# Substitution by substitution: a minibinder for a DUF1918 protein

The target is a DUF1918 domain-containing protein from Actinomycetes.

Target sequence: MRVMTGAAAAPREWEDDVQAGPGGAMTDEVGVITGPLTLRTVEQEGDSVRFDVQYKDADEWYTLTGSPRPHHGDPDSLHRAALAAVRTGGGAQAPEGGGA

Starting binder sequence: LSALLIQMIKNYIKFVIRVANGEAPISKKLAKIAIENKHKDIMEQLEKERKDPGYKEMKEFSEELYEEALKLIKEYYKKLKEENGGEDDDN

Co-folded model of the target and the binder:
Amino acid sequence: MRVMTGAAAAPREWEDDVQAGPGGAMTDEVGVITGPLTLRTVEQEGDSVRFDVQYKDADEWYTLTGSPRPHHGDPDSLHRAALAAVRTGGGAQAPEGGGA
Amino acid sequence: LSALLIQMIKNYIKFVIRVANGEAPISKKLAKIAIENKHKDIMEQLEKERKDPGYKEMKEFSEELYEEALKLIKEYYKKLKEENGGEDDDN
Repeated sequence: MRVMTGAAAAPREWEDDVQAGPGGAMTDEVGVITGPLTLRTVEQEGDSVRFDVQYKDADEWYTLTGSPRPHHGDPDSLHRAALAAVRTGGGAQAPEGGGA
Repeated sequence: LSALLIQMIKNYIKFVIRVANGEAPISKKLAKIAIENKHKDIMEQLEKERKDPGYKEMKEFSEELYEEALKLIKEYYKKLKEENGGEDDDN
């Protein structure tokens, strides 16, 4: 788990590896990706997070479709929800589409 | 055959077409990984449905799709290298 750094209020990030479930995760840039992935959740201005995904160990990050999402003060729970969504597969998109 | 499998195949075809048309921001190496991962994903899901009508035909189609995807991606990136005048990775 990564924590916020510095007094400059650098955006907090969460990053974990995850095996995509069958049907993978949907991205804006390249469509569905599957197999071993890395999910990164990045805090943005306002109360929102961006979800990035990449093929594990790659240099290219894609945007999980539905990003950004409001976190309502709990971005860590959104990161865990995104991991669960990607693990389920089915063209997973950014979680919490309308609920806290 | 399940709606999930059909959607996986549609996503695969869409991906290949986007890459072959130069519409996806993805490197040759990652495009190849993407194709291999999608093919594996589809075949694993298809085997869960091996008792369904259409399994045999869909399996044959998916194997042919995989071969065509590799060919089209290879051809696209070869053309891209030639247009850029740059060094190309081996096939």

All structures and outcomes described here are computed predictions, and none has been measured in an experiment.

## Round 1: M8→R

Binder M8, in the first helix, rests against target G23. With arginine there, the design is predicted to bind far worse than the starting sequence, which remains the current lead. No reliable complex emerges. Glycine offers no side chain to pair with a charge, so this spot may suit a nonpolar residue.

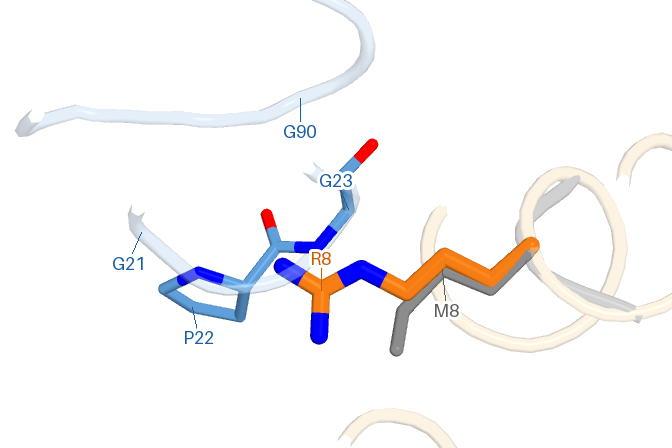
M8→R overlaid on the earlier pose, with the old side chain in gray, the new one in orange and target G21, P22, G23 and G90 in blue. Only one of the repeated predictions is pictured each time, with dashes for its possible hydrogen bonds; the description keeps to bonds found in a majority of the models.

## Round 2: P25→I

P25 lies in the binder loop between the first two helices and touches target E29 and V30. The predicted effect of isoleucine is negative, and the binder's placement becomes uncertain. Both residues are nonpolar, but proline also restricts the backbone, which may help hold the loop in shape.

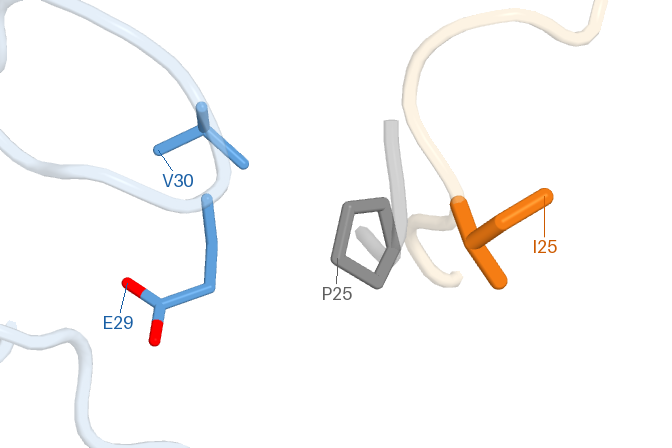
P25→I beside target E29 and V30.

## Round 3: D41→K

Binder D41, in the second helix, contacts target P22 and T34 and hydrogen-bonds to T34 and the G23 backbone. Lysine makes the modelled interaction much weaker, leaving no dependable structure to inspect. A likely reason is that a carboxylate accepts hydrogen bonds, whereas lysine's charged amine can only donate them.

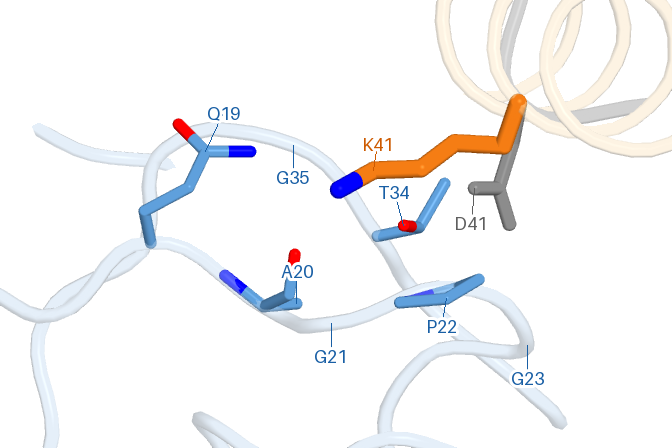
D41→K overlaid on the earlier pose, near target P22, G23 and T34.

## Round 4: I26→E

Binder loop residue I26 only grazes target V30, E60 and Y62. The glutamate variant is predicted to bind far worse, and its pose is unresolved. The loss of such light contacts hardly explains this, but a new negative charge near target E60 could be repelled.

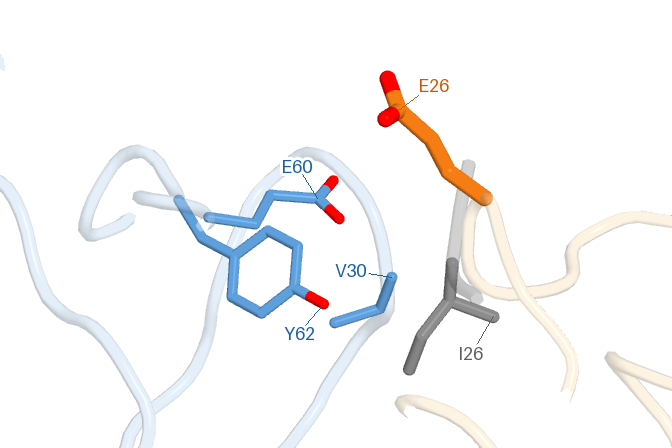
I26→E with target V30, E60 and Y62.

## Round 5: I33→T

In the binder's second helix, I33 leans on target Y55. Threonine weakens the modelled interaction, and no clear binding arrangement is found. Being smaller and more polar, it probably covers the aromatic ring less well.

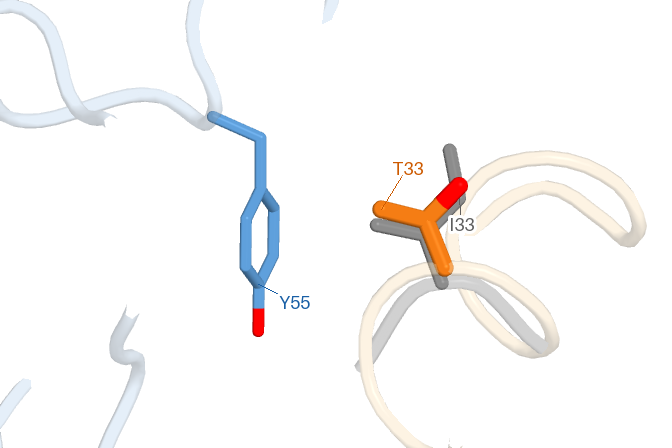
I33→T next to target Y55.

## Round 6: N11→V

N11, in the binder's first helix, sits against target V32. Predicted binding is worse with valine, and the complex is too uncertain to show why. Pairing two valines looks sensible, but branching at the β-carbon, next to the backbone, may fit this helical site poorly.

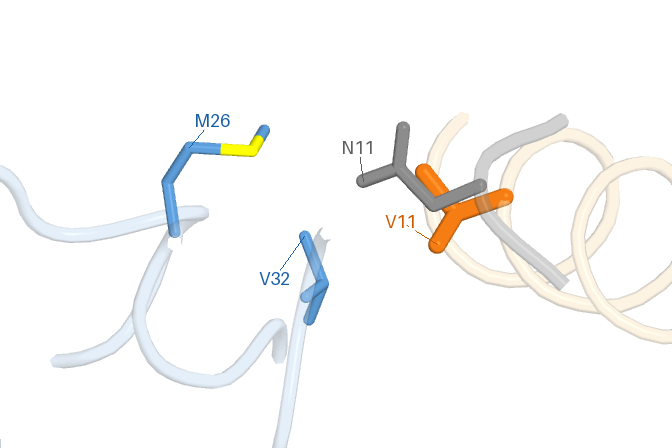
N11→V with target M26 and V32.

## Round 7: A34→V

Binder A34 meets target Y55 from the second helix. Valine has a strongly negative predicted effect and yields no trustworthy pose. Alanine often sits where surfaces approach closely, so the extra methyl groups may not have room.

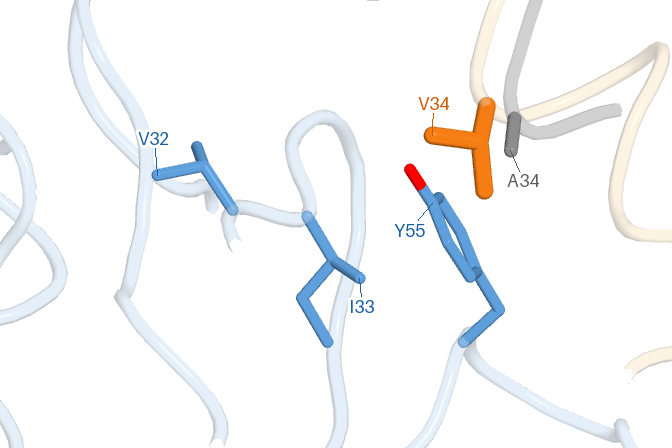
A34→V near target V32, I33 and Y55.

## Round 8: D41→M

Methionine replaces the binder aspartate that hydrogen-bonds to target G23 and T34. The modelled interaction gets far weaker, with no settled placement. Since methionine is neutral, added positive charge cannot be the only difficulty here. Losing the carboxylate probably matters in itself.

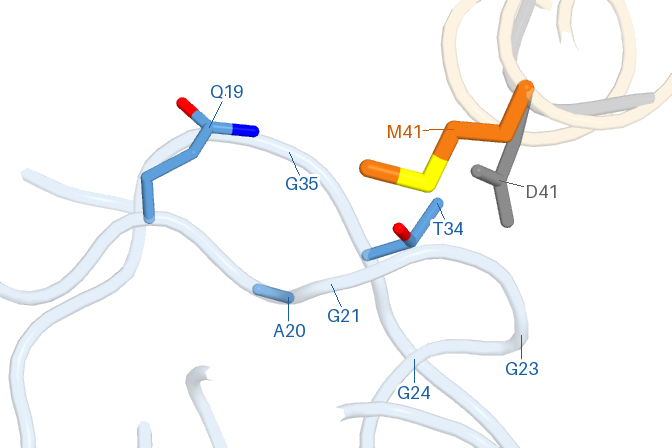
D41→M overlaid on the earlier pose, near target G23, G24 and T34.

## Round 9: I33→M

This substitution gives binder position 33, which touches target Y55, an unbranched nonpolar side chain. The design is predicted to bind much worse and cannot be placed reliably. Together with the threonine result, this suggests that the site needs both isoleucine's shape and its nonpolar character.

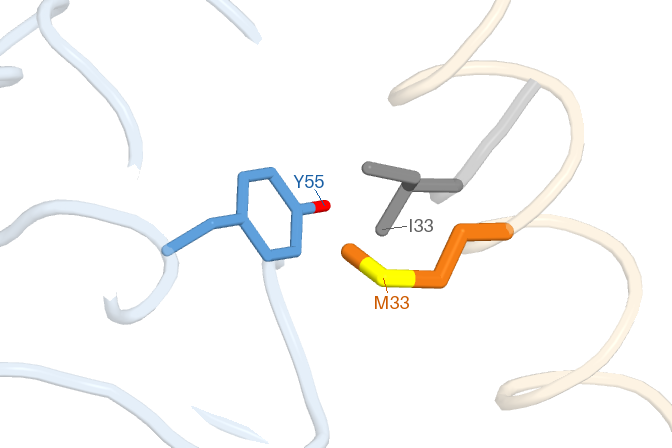
I33→M beside target Y55.

## Round 10: D41→R

Arginine takes the place of binder D41, the partner of target P22, G23 and T34. The predicted effect is strongly negative, again without a credible complex. Like lysine and methionine, arginine presumably cannot stand in for the carboxylate. The starting design is still the current lead.

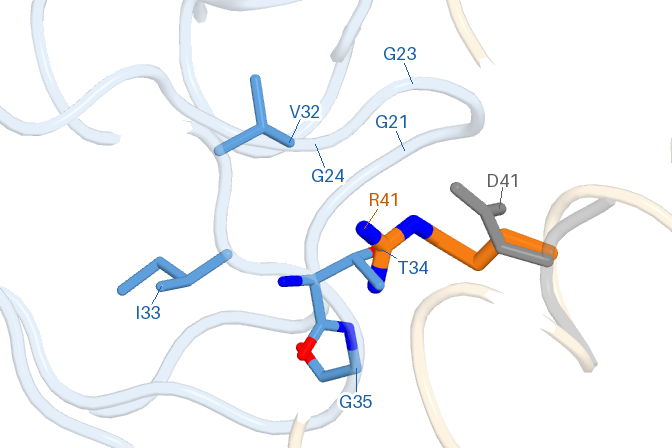
D41→R overlaid on the earlier pose, near target G23, V32 and T34.

## Round 11: L30→V

Binder L30, early in the second helix, nestles against target Y55, A58 and E60. With valine, the design is predicted to bind far better and becomes the current lead.

Valine touches the same residues, and the differences appear elsewhere. Binder S27 now hydrogen-bonds to target E60 through both backbone and side chain, and binder N37 reaches target Y55, while binder D41 loses touch with target P22. The shorter side chain may let its neighbours settle closer to the target.

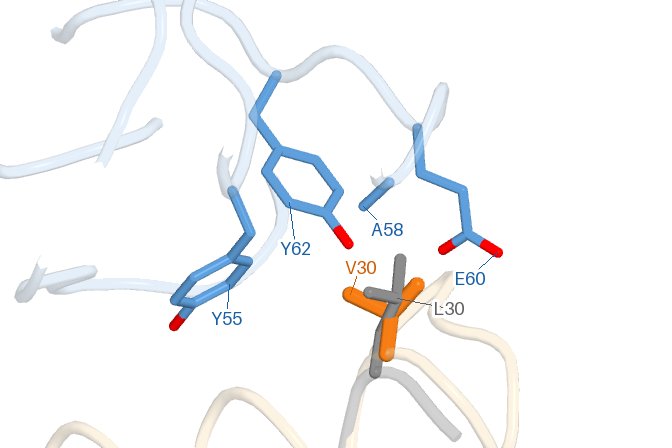
L30→V among target Y55, A58, E60 and Y62.

## Round 12: K48→F

Farther along the binder's second helix, K48 just brushes target P22. Phenylalanine leaves predicted binding about the same and is not kept. The ring finds no lasting contact with the target, which suggests that this position is too peripheral for added nonpolar surface to help.

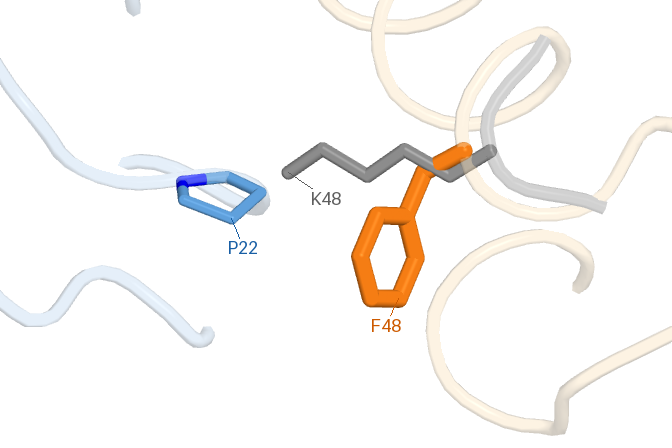
K48→F with target P22.

## Round 13: D41→E

In the current lead, binder D41 lies against target T34 and hydrogen-bonds to it and to the G23 backbone. Glutamate makes the modelled interaction stronger, so it is carried forward alongside L30→V.

The residue's contacts are unchanged and do not explain the gain. Glutamate preserves the carboxylate that the earlier replacements removed, and its extra methylene may let it reach the same partners more comfortably.

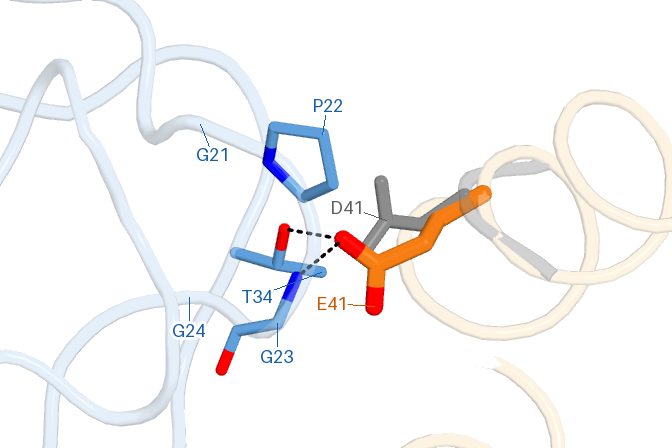
D41→E near target P22, G23 and T34.

## Round 14: V30→L

Binder V30, which contacts target Y55, A58 and E60, reverts to leucine with E41 in place. Predicted binding gets far worse, so valine stays.

Leucine keeps those partners, but binder I26 parts from target V30. Target Y55 also loses its contact with binder I33 and its hydrogen bond with binder K38. The larger residue seems to hold nearby parts of the binder away from the target.

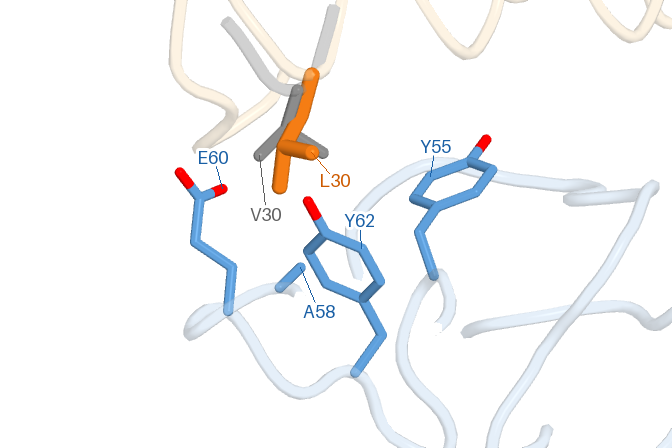
V30→L among target Y55, A58, E60 and Y62.

## Round 15: K38→H

From the second helix, binder K38 hydrogen-bonds to target Y55 and the backbone of target V32. The predicted effect of histidine is positive, and it joins the current lead.

H38 retains the backbone bond and also presses against V32. The bond to Y55 disappears, as does the contact between binder I26 and target V30. A compact ring that supplies both a hydrogen bond and a packing surface may outweigh those losses.

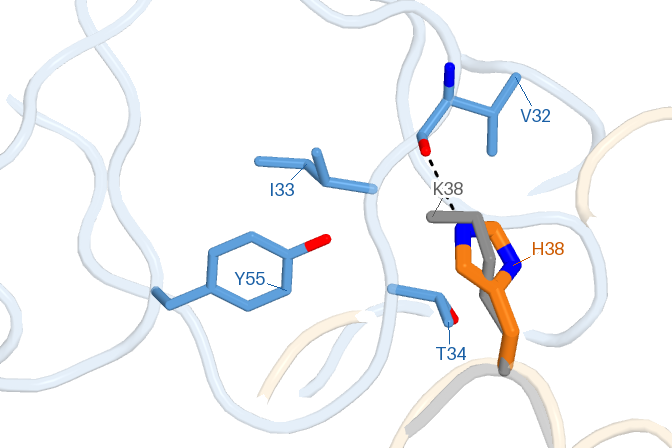
K38→H with target V32, I33, T34 and Y55.

## Round 16: V30→T

Threonine swaps a methyl for a hydroxyl on binder V30, beside target Y55, A58 and E60. The strength of the modelled interaction is essentially unchanged, and the current lead keeps valine.

T30 holds the same contacts and adds a hydrogen bond to E60. Binder P25 gains contact with target V30 and a backbone hydrogen bond to target Y62, and binder H38 meets target T34. However, binder R18 loses its bond to the target E29 backbone. These changes may offset one another, and the small branched shape shared by valine and threonine appears to matter more than polarity.

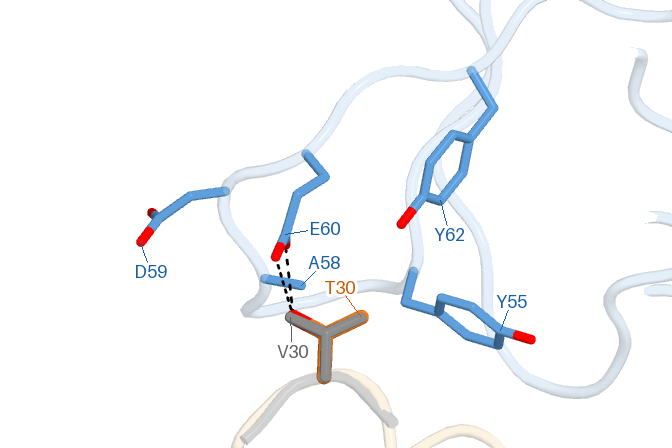
V30→T near target Y55, A58, E60 and Y62.

## Round 17: V30→L

Leucine again replaces binder V30 against target Y55, A58 and E60, now with H38 present too. This design is predicted to bind worse and is set aside.

L30 touches A58 and E60 but misses Y55. Binder M8 also separates from target G23, and binder R18 gives up its bond to target E29. As before, extra bulk here seems to disturb the fit some distance away.

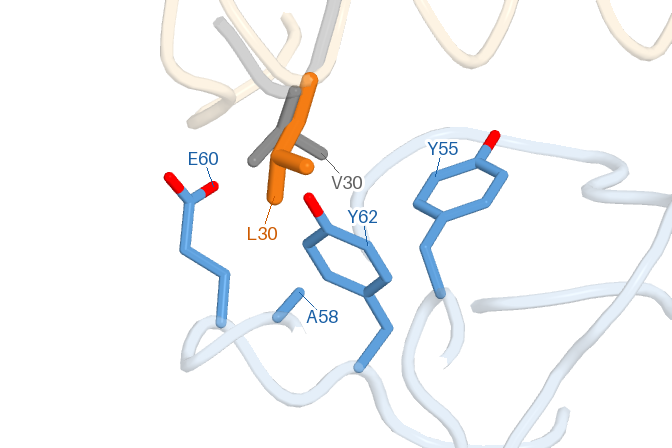
V30→L beside target Y55, A58, E60 and Y62.

## Round 18: M8→L

In the current lead, binder M8 covers target P22 and G23. The predicted effect of leucine is neutral, so methionine remains.

L8 only skims those residues, while binder H38 gains contact with target T34 and binder E41 with target P22, perhaps compensating. Compared with the arginine result in the starting design, this suggests that nonpolar character matters more here than exact shape.

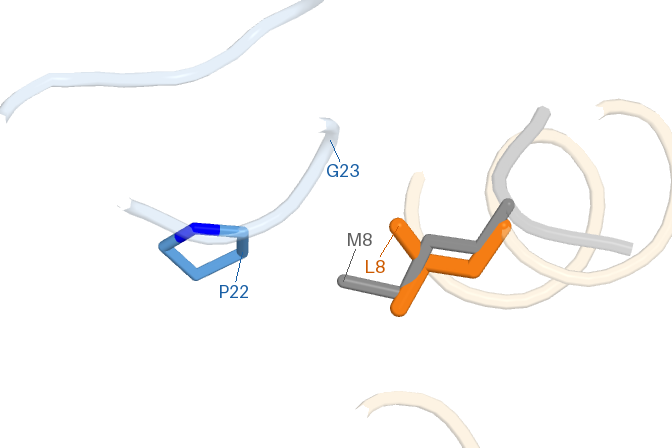
M8→L next to target P22 and G23.

## Round 19: E41→R

Binder E41 rests on target T34 and hydrogen-bonds to both T34 and the G23 backbone. With arginine, the modelled interaction gets much weaker, and glutamate is retained.

R41 still touches and bonds to T34, but its backbone partner switches from target G23 to A20. Binder M8 loses target P22, binder R18 loses its bond to target E29, and binder V30 loses target A58. Arginine can evidently form hydrogen bonds here, yet every variant at this position points to a preference for an acidic group.

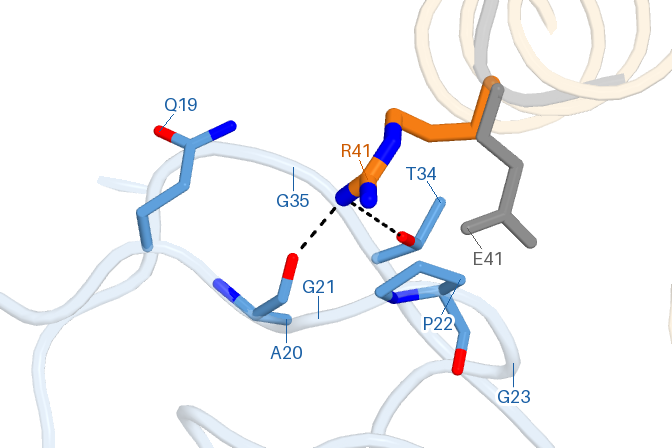
E41→R near target A20, P22, G23 and T34.

## The resulting design and its lessons

The best design overall carries L30→V, K38→H and D41→E. It is predicted to bind far better than the starting design, and its interface is modelled with confidence.

Final binder sequence: LSALLIQMIKNYIKFVIRVANGEAPISKKVAKIAIENHHKEIMEQLEKERKDPGYKEMKEFSEELYEEALKLIKEYYKKLKEENGGEDDDN

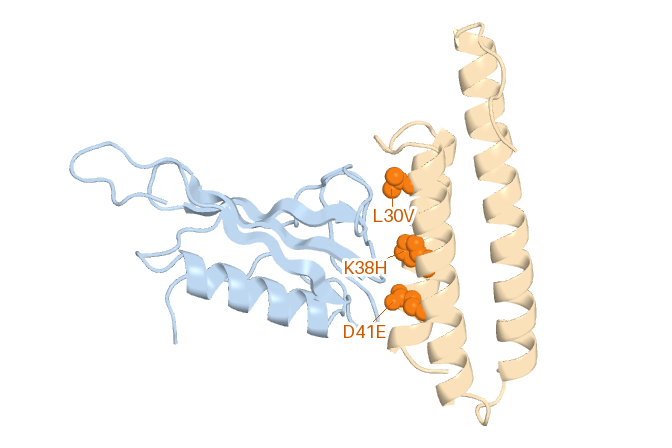
The whole final complex, with the target in pale blue, the binder in pale orange and the side chains that differ from the start as orange spheres.

Around target Y55, A58 and E60, the predictions favor a close fit from the binder's second helix. Binder position 30 does best with a small β-branched residue, valine or threonine, and worse with leucine. Position 33 favors isoleucine over threonine or methionine, and position 34 favors alanine over valine.

Around target G23, V32 and T34, they favor side chains that hydrogen-bond to the backbone while also packing. Binder position 41 calls for a carboxylate, preferably glutamate, and position 38 favors histidine over lysine. Binder N37 bonds to the target T34 backbone, while elsewhere binder R18 and S27 bond to target E29 and E60 respectively, though these positions are untested by substitution.

In the binder's first helix and loop, the predictions favor methionine or leucine at 8, asparagine over valine at 11, and proline over isoleucine at 25. An aromatic ring at peripheral position 48 brings no predicted gain. The changes they argue against most strongly are positive charge at 8 or 41, loss of the acid at 41, glutamate at 26, methionine at 33, and extra bulk at 30 or 34.